# Designing a minibinder against a NUDIX domain-containing protein

The target is a NUDIX domain-containing protein from Terriglobia.

Target sequence: MIIQDGRVLLVERAKEPLKGYWSLPGGAVETGEALEDALRREVLEETGLEVEVLGLVEVFERVTRDVEGAAEYHYILLDYVCVPTGGVLCAADDAAQARWFSLAELDGLRITEGTPPVIRKAFAWFAERTARK

Starting binder: SEAFIAFELAIPLKRPAPDPPDPEVVVPLTTTDPDDAPVQRELLERAGAAVERAFRLLGIRNGRVRRRLTAQ

Here is the predicted structure of the unmutated complex.
Amino acid sequence: MIIQDGRVLLVERAKEPLKGYWSLPGGAVETGEALEDALRREVLEETGLEVEVLGLVEVFERVTRDVEGAAEYHYILLDYVCVPTGGVLCAADDAAQARWFSLAELDGLRITEGTPPVIRKAFAWFAERTARK
Amino acid sequence: SEAFIAFELAIPLKRPAPDPPDPEVVVPLTTTDPDDAPVQRELLERAGAAVERAFRLLGIRNGRVRRRLTAQ
Repeated sequence: MIIQDGRVLLVERAKEPLKGYWSLPGGAVETGEALEDALRREVLEETGLEVEVLGLVEVFERVTRDVEGAAEYHYILLDYVCVPTGGVLCAADDAAQARWFSLAELDGLRITEGTPPVIRKAFAWFAERTARK
Repeated sequence: SEAFIAFELAIPLKRPAPDPPDPEVVVPLTTTDPDDAPVQRELLERAGAAVERAFRLLGIRNGRVRRRLTAQ
């Protein structure tokens, strides 16, 4: 059986909680910033890489509430797939490491909860896109 | 093998202080693959709906969402 592989970038948490767990790199939009500009800025800051944005693969929400139960923060989480176009991989100060992994290599990793389904979706989406070219 | 980054971008919205500015969230997306455009449109609609839900939950009365898909 022949399996077509790619590699995804993950970052290792440097601090508690979940020190030593791997997750997707991530960051937040700043006030007034266009989303794709925020994406390129955050990827560069977190990983040292310049990228081309290919598409969106998932949308999540997370609500935090105050002590009275009223919504205080609402996060809309957008999972994008990008490809590197330049730069040199360099993990940000808040990450212990940044490494490329194939899908098979994920079996031995401690990965933050909720991340593996997104990784699998991104691999499938990316593989389908590259097969069409 | 080919390499990609899956990056999680967060849009943080906060319950407004008195006299807030009018928030607008623009969710743009550029795609170069016309076969993928319907999927990207559906995801943009989901993102916009999530922002609208956030406005309601946080009490943001004058918030606006603009969705924009641009093919290249």

Every structure and effect described here is a prediction, and none rests on binding measurements.

## The binder's first strand

What does L9Q/V51A do to the starting design, our initial reference? The binder's Leu9 lies in its first strand against the target's Val29, Leu35, Ala38, Leu39 and Tyr80, while its helical Val51 touches the target's Ile76. The pair is computed to be strongly unfavorable, and the candidate cannot be placed reliably. A polar amide among nonpolar groups is a plausible cause, though shrinking Val51 may contribute.

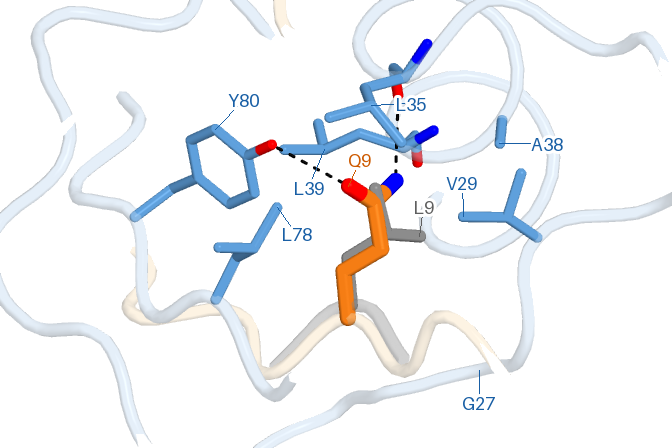
L9Q near the target's Leu35, Leu39 and Tyr80, with the old side chain gray, the new one orange and target residues blue. Each close-up shows one of several predicted models, with close polar atoms joined by dashes; some don't hold up in repeat predictions, and the text doesn't count them.

How does I5L fare? The binder's Ile5 sits in a pocket formed by the target's Leu9, Leu49, Cys82, Pro84 and Trp100. The replacement is expected to help, and this candidate becomes the reference. Leucine keeps those contacts and also reaches the target's Val51, suggesting that branching farther from the backbone fits this pocket better.

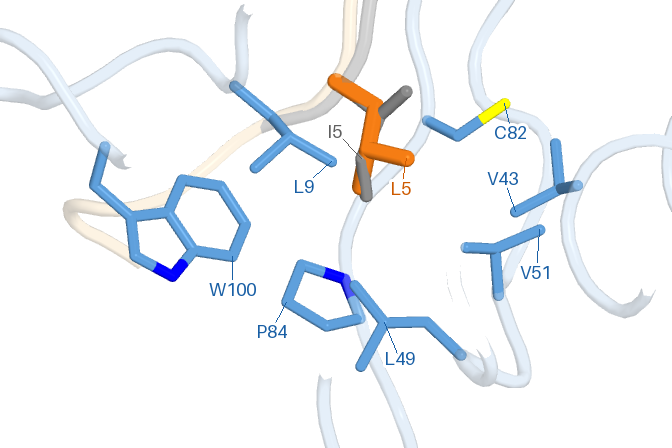
I5L among the target's Leu9, Leu49, Val51 and Trp100.

What follows from F7V? The binder's Phe7 rests against the target's Pro25, Gly26, Gly27, Leu39, Glu42, Val43 and Glu46. The change is computed to be unfavorable. Valine gains the target's Cys82 but loses both glycines and both glutamates, so in this setting it probably leaves part of the site unfilled.

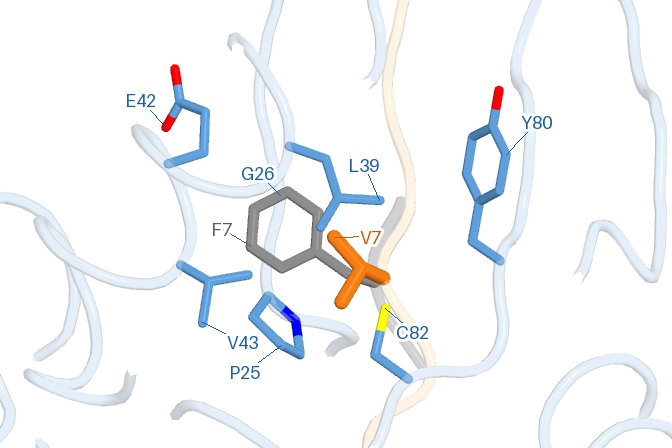
F7V with the target's Pro25, Leu39, Val43 and Cys82.

And F7V/E8R/K14R together? Along the same strand, the binder's Glu8 touches the target's Leu77 and the like-charged Asp79, and its Lys14 lies on the target's Tyr73. This combination is expected to hurt badly. The binder shifts, Val7 again covers less, and Arg14 finds no lasting partner. Arg8 forms a salt bridge with the target's Asp79 but approaches its Arg62, perhaps exchanging one repulsion for another.

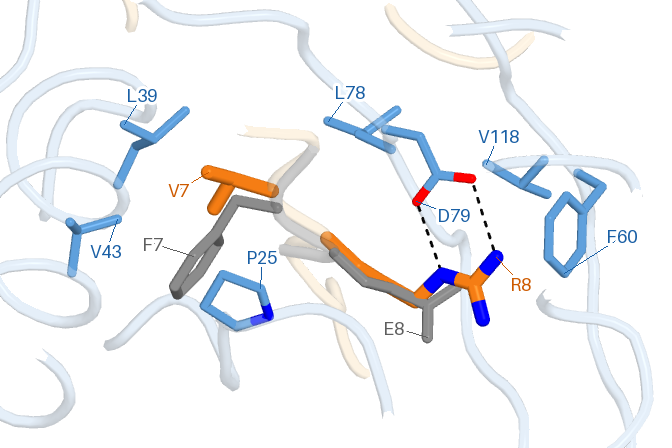
F7V and E8R near the target's Leu39, Val43, Phe60 and Asp79.

## The strands and their flanking contacts

What is the effect of E2R/V26I/P28A? The binder's Glu2, in the opening loop, makes a backbone hydrogen bond with the target's Arg7. In the second strand, Val26 touches the target's Gly32, Glu33 and Ala34 and bonds to its Leu35 backbone, while Pro28 lies against that leucine. The set is computed to be favorable and is carried into the reference. Arg2 adds packing on the target's Phe126 and Thr130, whereas Ile26 and Ala28 only graze the target. The binder's Leu9, Ala10 and Leu13 also gain contacts, so the first strand may seat better, but no single replacement can be credited.

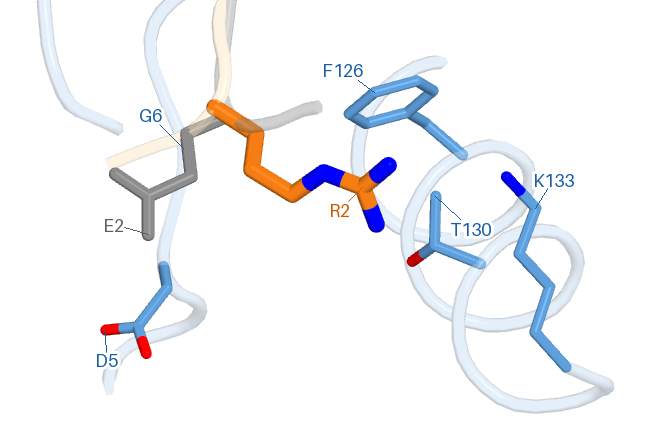
E2R near the target's Phe126 and Thr130.

Where does F7K/I11M/R46I lead? Besides Phe7 in its largely nonpolar site, this changes the binder's Ile11, which touches the target's Val29, Leu35, Ile76 and Leu78, and its helical Arg46, which forms a salt bridge with the target's Glu58. The result is computed to be highly unfavorable, with no dependable binding arrangement. Burying a lysine and removing a salt bridge could both be costly.

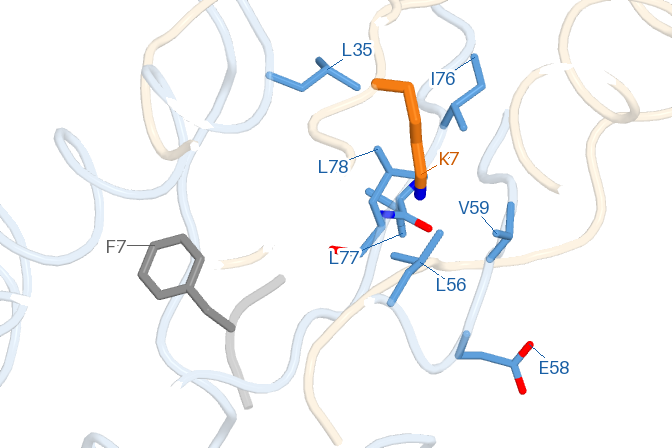
F7K, overlaid on the earlier design's pose, with the target's Leu35, Ile76, Leu77 and Leu78.

How about S1Q/F7I/L13H? The binder's Ser1 only brushes the target's Gly6 and Arg7, Phe7 occupies its usual site, and Leu13 lies on the target's Ile76 while bonding to its His74 backbone. These replacements are expected to hurt greatly, and the model settles on no trustworthy complex. Positions 7 and 13 are the likelier causes, since both had substantial nonpolar contacts.

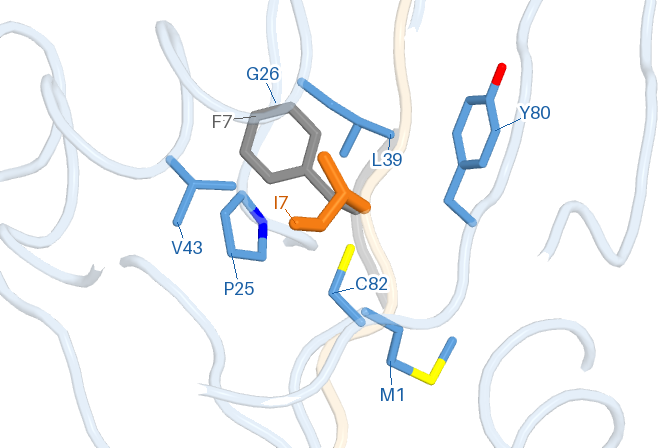
F7I with the target's Pro25, Leu39, Val43 and Tyr80.

What happens with E8I/D33Y/L58Y? The binder's Glu8 makes backbone bonds with the target's Pro25 and Gly27, its loop residue Asp33 forms a salt bridge with the target's Arg132, and its helical Leu58 touches the target's Ala71 through His74. The candidate is computed to be very unfavorable. The binder moves, and Ile8 keeps only the Gly27 bond. Tyr33 trades the salt bridge for packing on the target's Trp125 and Arg129, and Tyr58 contacts only His74. Weakened strand pairing may explain part of the loss.

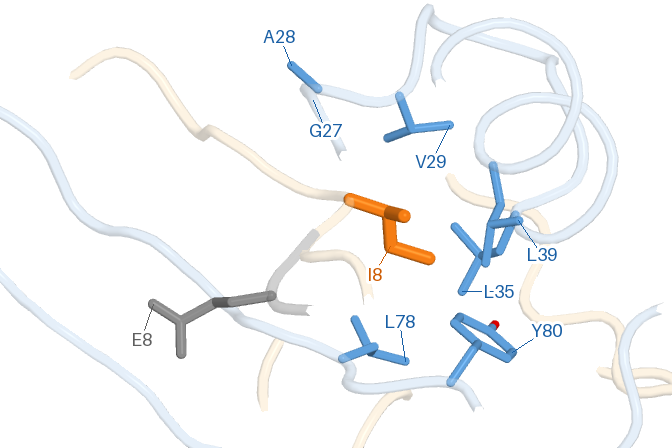
E8I, with the old binder overlaid on the new pose, near the target's Gly27, Val29 and Leu78.

What does R2K/F7M bring? The binder's Arg2 lies on the target's Phe126 and Thr130, and Phe7 spans the site from the target's Pro25 to Val43. The pair is expected to hurt. Lys2 keeps only its backbone bond, while Met7 retains most of the ring's contacts but misses the target's Gly27. Thinner packing at either position could be responsible.

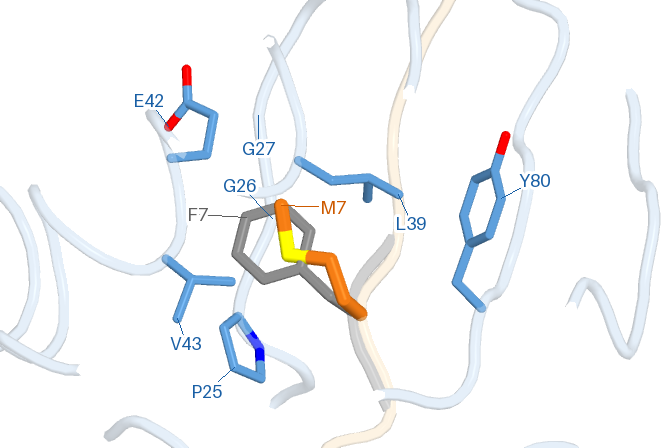
F7M among the target's Pro25, Gly27, Leu39 and Val43.

## Around the target's Asp79 and His74

How does E8R/A54G compare with the reference? The binder's Glu8 sits close to the target's Asp79, and its helical Ala54 touches the target's His74. The pair is computed to be about neutral, and the reference stays. Arg8 makes a salt bridge with Asp79, while Gly54 nearly loses touch with His74. Glycine's cost in a helix might cancel a gain, or neither replacement may matter much.

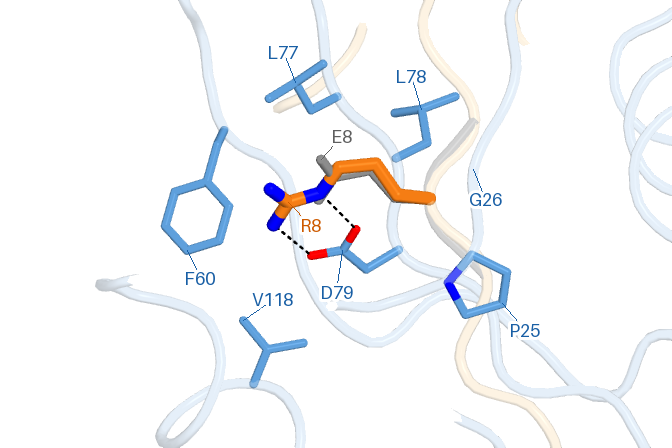
E8R beside the target's Leu77 and Asp79.

What comes of T32P/L57N? The binder's Thr32, in a loop, hydrogen-bonds to the target's Arg129, and its helical Leu57 only skims the target's Ala71 and His74. This pair is expected to help and joins the reference. Pro32 rests on the target's Leu54, and Asn57 packs against and hydrogen-bonds to His74. A stiffer loop, or a polar bond in place of a loose nonpolar contact, could account for the gain.

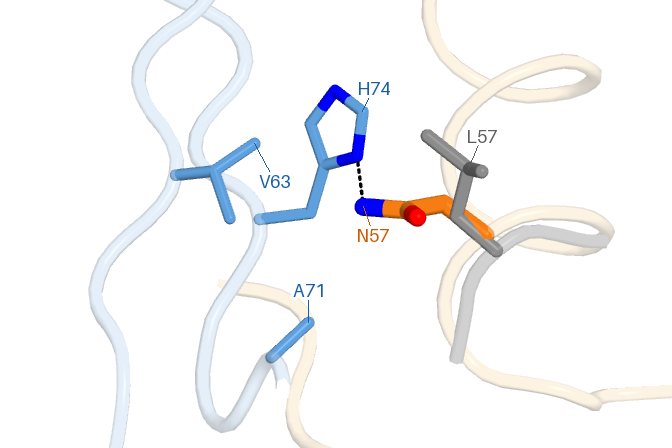
L57N near the target's Val63, Ala71 and His74.

## The pocket by the target's Leu49

What does L5R/L43I do? The binder's Leu5 now touches the target's Leu9, Leu49, Val51 and Trp100, while its helical Leu43 lies on the target's Leu56 and Val57. The outcome is computed to be strongly unfavorable. Ile43 keeps the same partners, but Arg5 turns toward the target's Met1 and Ile2, and the binder's Arg2 and Phe4 lose backbone bonds. The pocket probably accommodates a charge poorly.

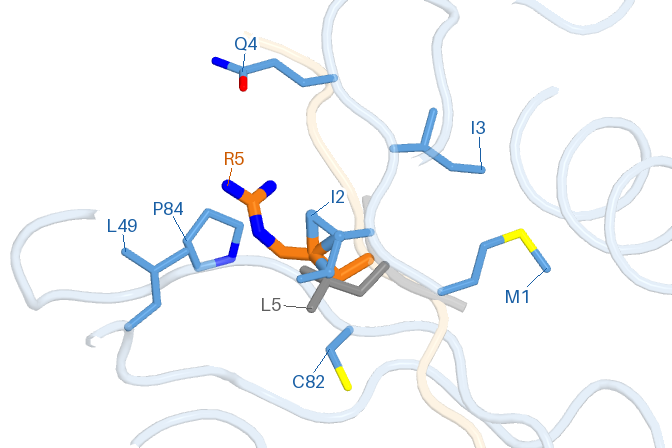
L5R with the target's Met1, Ile2, Leu49 and Cys82.

How does L5E fare in that same pocket, with nothing else changed? It is expected to hurt. The binder's Glu5 keeps the backbone bond to the target's Cys82 and touches its Leu9, Pro25 and Val43, but leaves Leu49, Val51 and Trp100. A carboxylate likely gives up water here without finding a compensating partner.

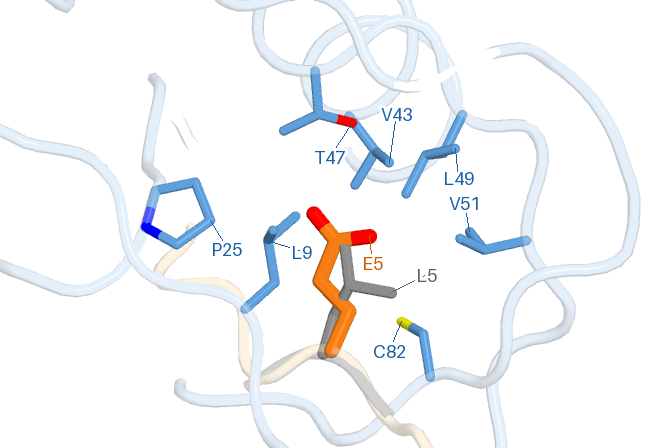
L5E among the target's Leu9, Pro25, Val43 and Leu49.

## Charged positions along the interface

What is the result of E8D/L29S/D33E? The binder's Glu8 touches the target's Leu77 and Asp79, Leu29 in the second strand lies on the target's Leu56 and Tyr80, and Asp33 pairs with the target's Arg132. The set is computed to be unfavorable. Asp8 loses Leu77 yet stays near Asp79, Ser29 swaps its packing for a hydrogen bond to the target's Glu36, and Glu33 has no stable partner. Any of these losses could matter.

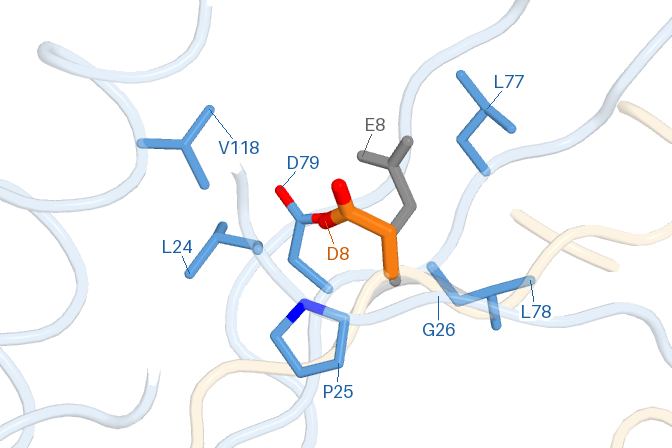
E8D near the target's Leu24, Leu77 and Asp79.

How does F7V/E8R/K14R behave on the present reference? The binder's Phe7 still lies by the target's Leu39, Glu8 by its Asp79 and Lys14 on its Tyr73. This time the combination is expected to make little difference, and it is not kept. Val7 and Arg8 make much the same contacts as before, but Arg14 holds on to Tyr73. The intervening replacements may steady the complex, so an effect on one background need not transfer to another.

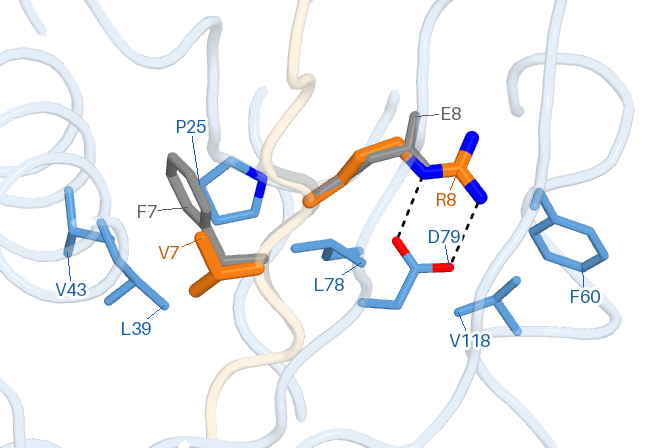
E8R and F7V with the target's Pro25, Leu39, Val43 and Asp79.

What about K14V alone, at the end of the first strand, where the binder's lysine rests on the target's Tyr73? The replacement is computed to be unfavorable. Valine still touches Tyr73, so the contacts do not explain the decline. Length or positive charge may matter here.

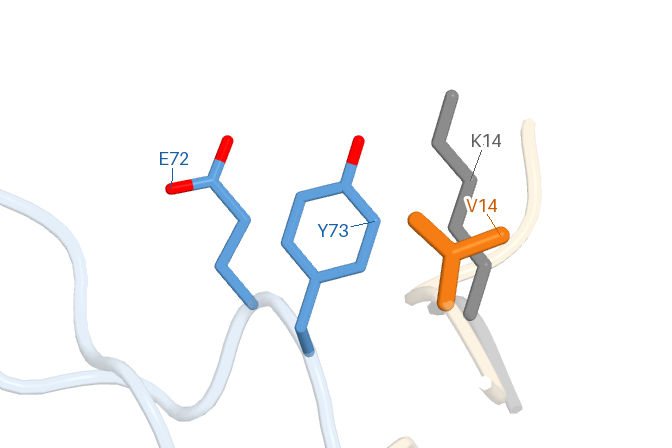
K14V beside the target's Glu72 and Tyr73.

And K14R, at that same contact with the target's Tyr73? It is computed to be roughly neutral, leaving the reference unchanged. Arginine also rests on Tyr73, consistent with either long, basic side chain suiting this position.

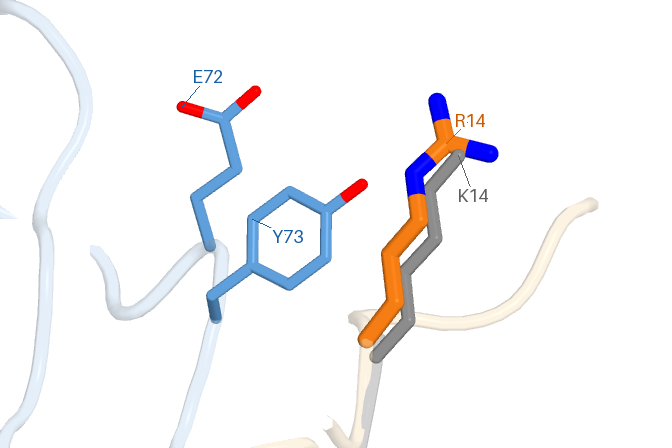
K14R beside the target's Glu72 and Tyr73.

## Packing along the first strand and helix

What does A6M/V51F change? The binder's Ala6 touches the target's Leu24, and its Val51 touches the target's Ile76. The pair is expected to hurt. Met6 additionally reaches the target's Val8, Val118, Ile119 and Ala122, while Phe51 stays on Ile76. However, the binder's Phe4 loses its backbone bond to the target's Leu9, suggesting that the extra bulk disturbs strand pairing.

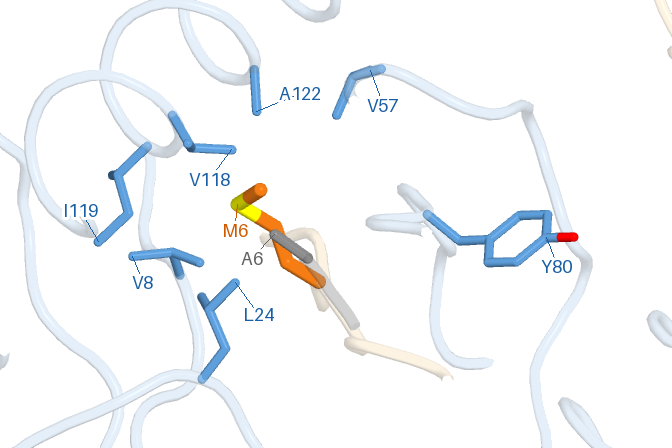
A6M among the target's Val8, Leu24, Val118, Ile119 and Ala122.

How does L5M/L13F/R53Q fare? The binder's Leu5 occupies the pocket by the target's Leu49, Leu13 lies on the target's Ile76, and the helical Arg53 forms a salt bridge with the target's Glu61. The candidate is computed to be highly unfavorable. Met5 loses Leu49 and Trp100, Phe13 keeps its partners, and Gln53 touches the target's His74 instead of Glu61. Altered pocket fit and the lost salt bridge are both plausible causes.

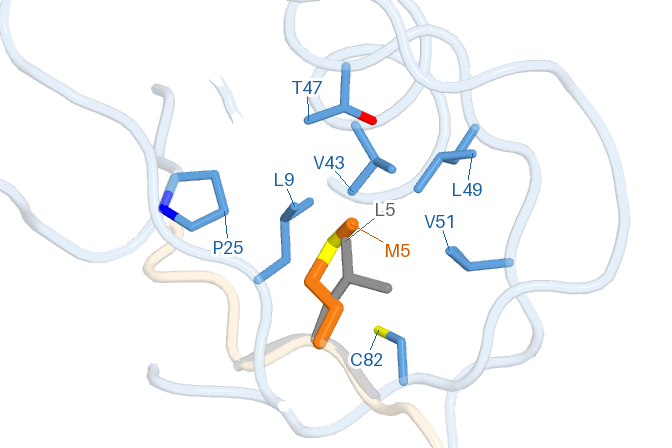
L5M with the target's Leu9, Val43, Leu49 and Val51.

## What this target wants from a binder

The best design carries E2R/I5L/V26I/P28A/T32P/L57N. It is computed to be far more favorable than the start, and its interface is predicted with confidence.

Final binder: SRAFLAFELAIPLKRPAPDPPDPEVIVALTTPDPDDAPVQRELLERAGAAVERAFRNLGIRNGRVRRRLTAQ

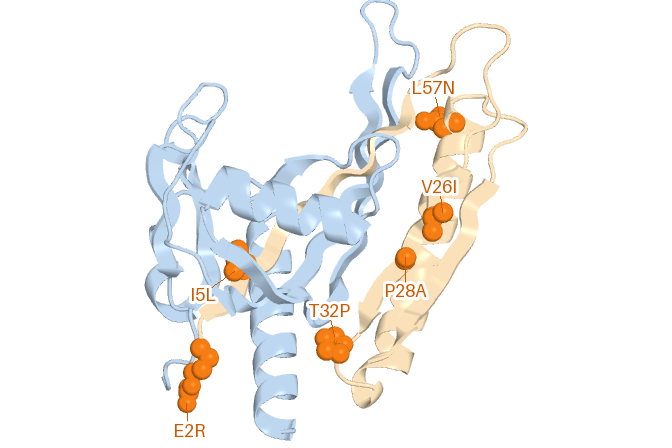
The final complex, with the target pale blue, the binder pale orange and side chains that differ from the start shown as orange spheres.

The predictions favor a long binder strand that pairs through its backbone with the target on both sides, with nonpolar side chains at positions 4, 5, 7, 9, 11 and 13. Leucine is the best residue tried at position 5. Phenylalanine is the safest choice at 7, although valine is tolerated in one combination. Position 14 prefers lysine or arginine to valine, and position 8 can take glutamate or, in some settings, arginine.

Around that strand, the favored design uses Arg15, Asp33, Asp36, Arg46 and Arg53 for salt bridges. It also places Arg2 on the target's Phe126, Pro32 on its Leu54 and Asn57 at its His74, though each of these arrived with other replacements.

The predictions argue against a charge at binder position 5 and, less directly, against polar residues at 7 and 9, added bulk at 6 and 51, and the loss of existing salt bridges. Extra contacts appear to be worth little when they come at the expense of the strand's backbone pairing.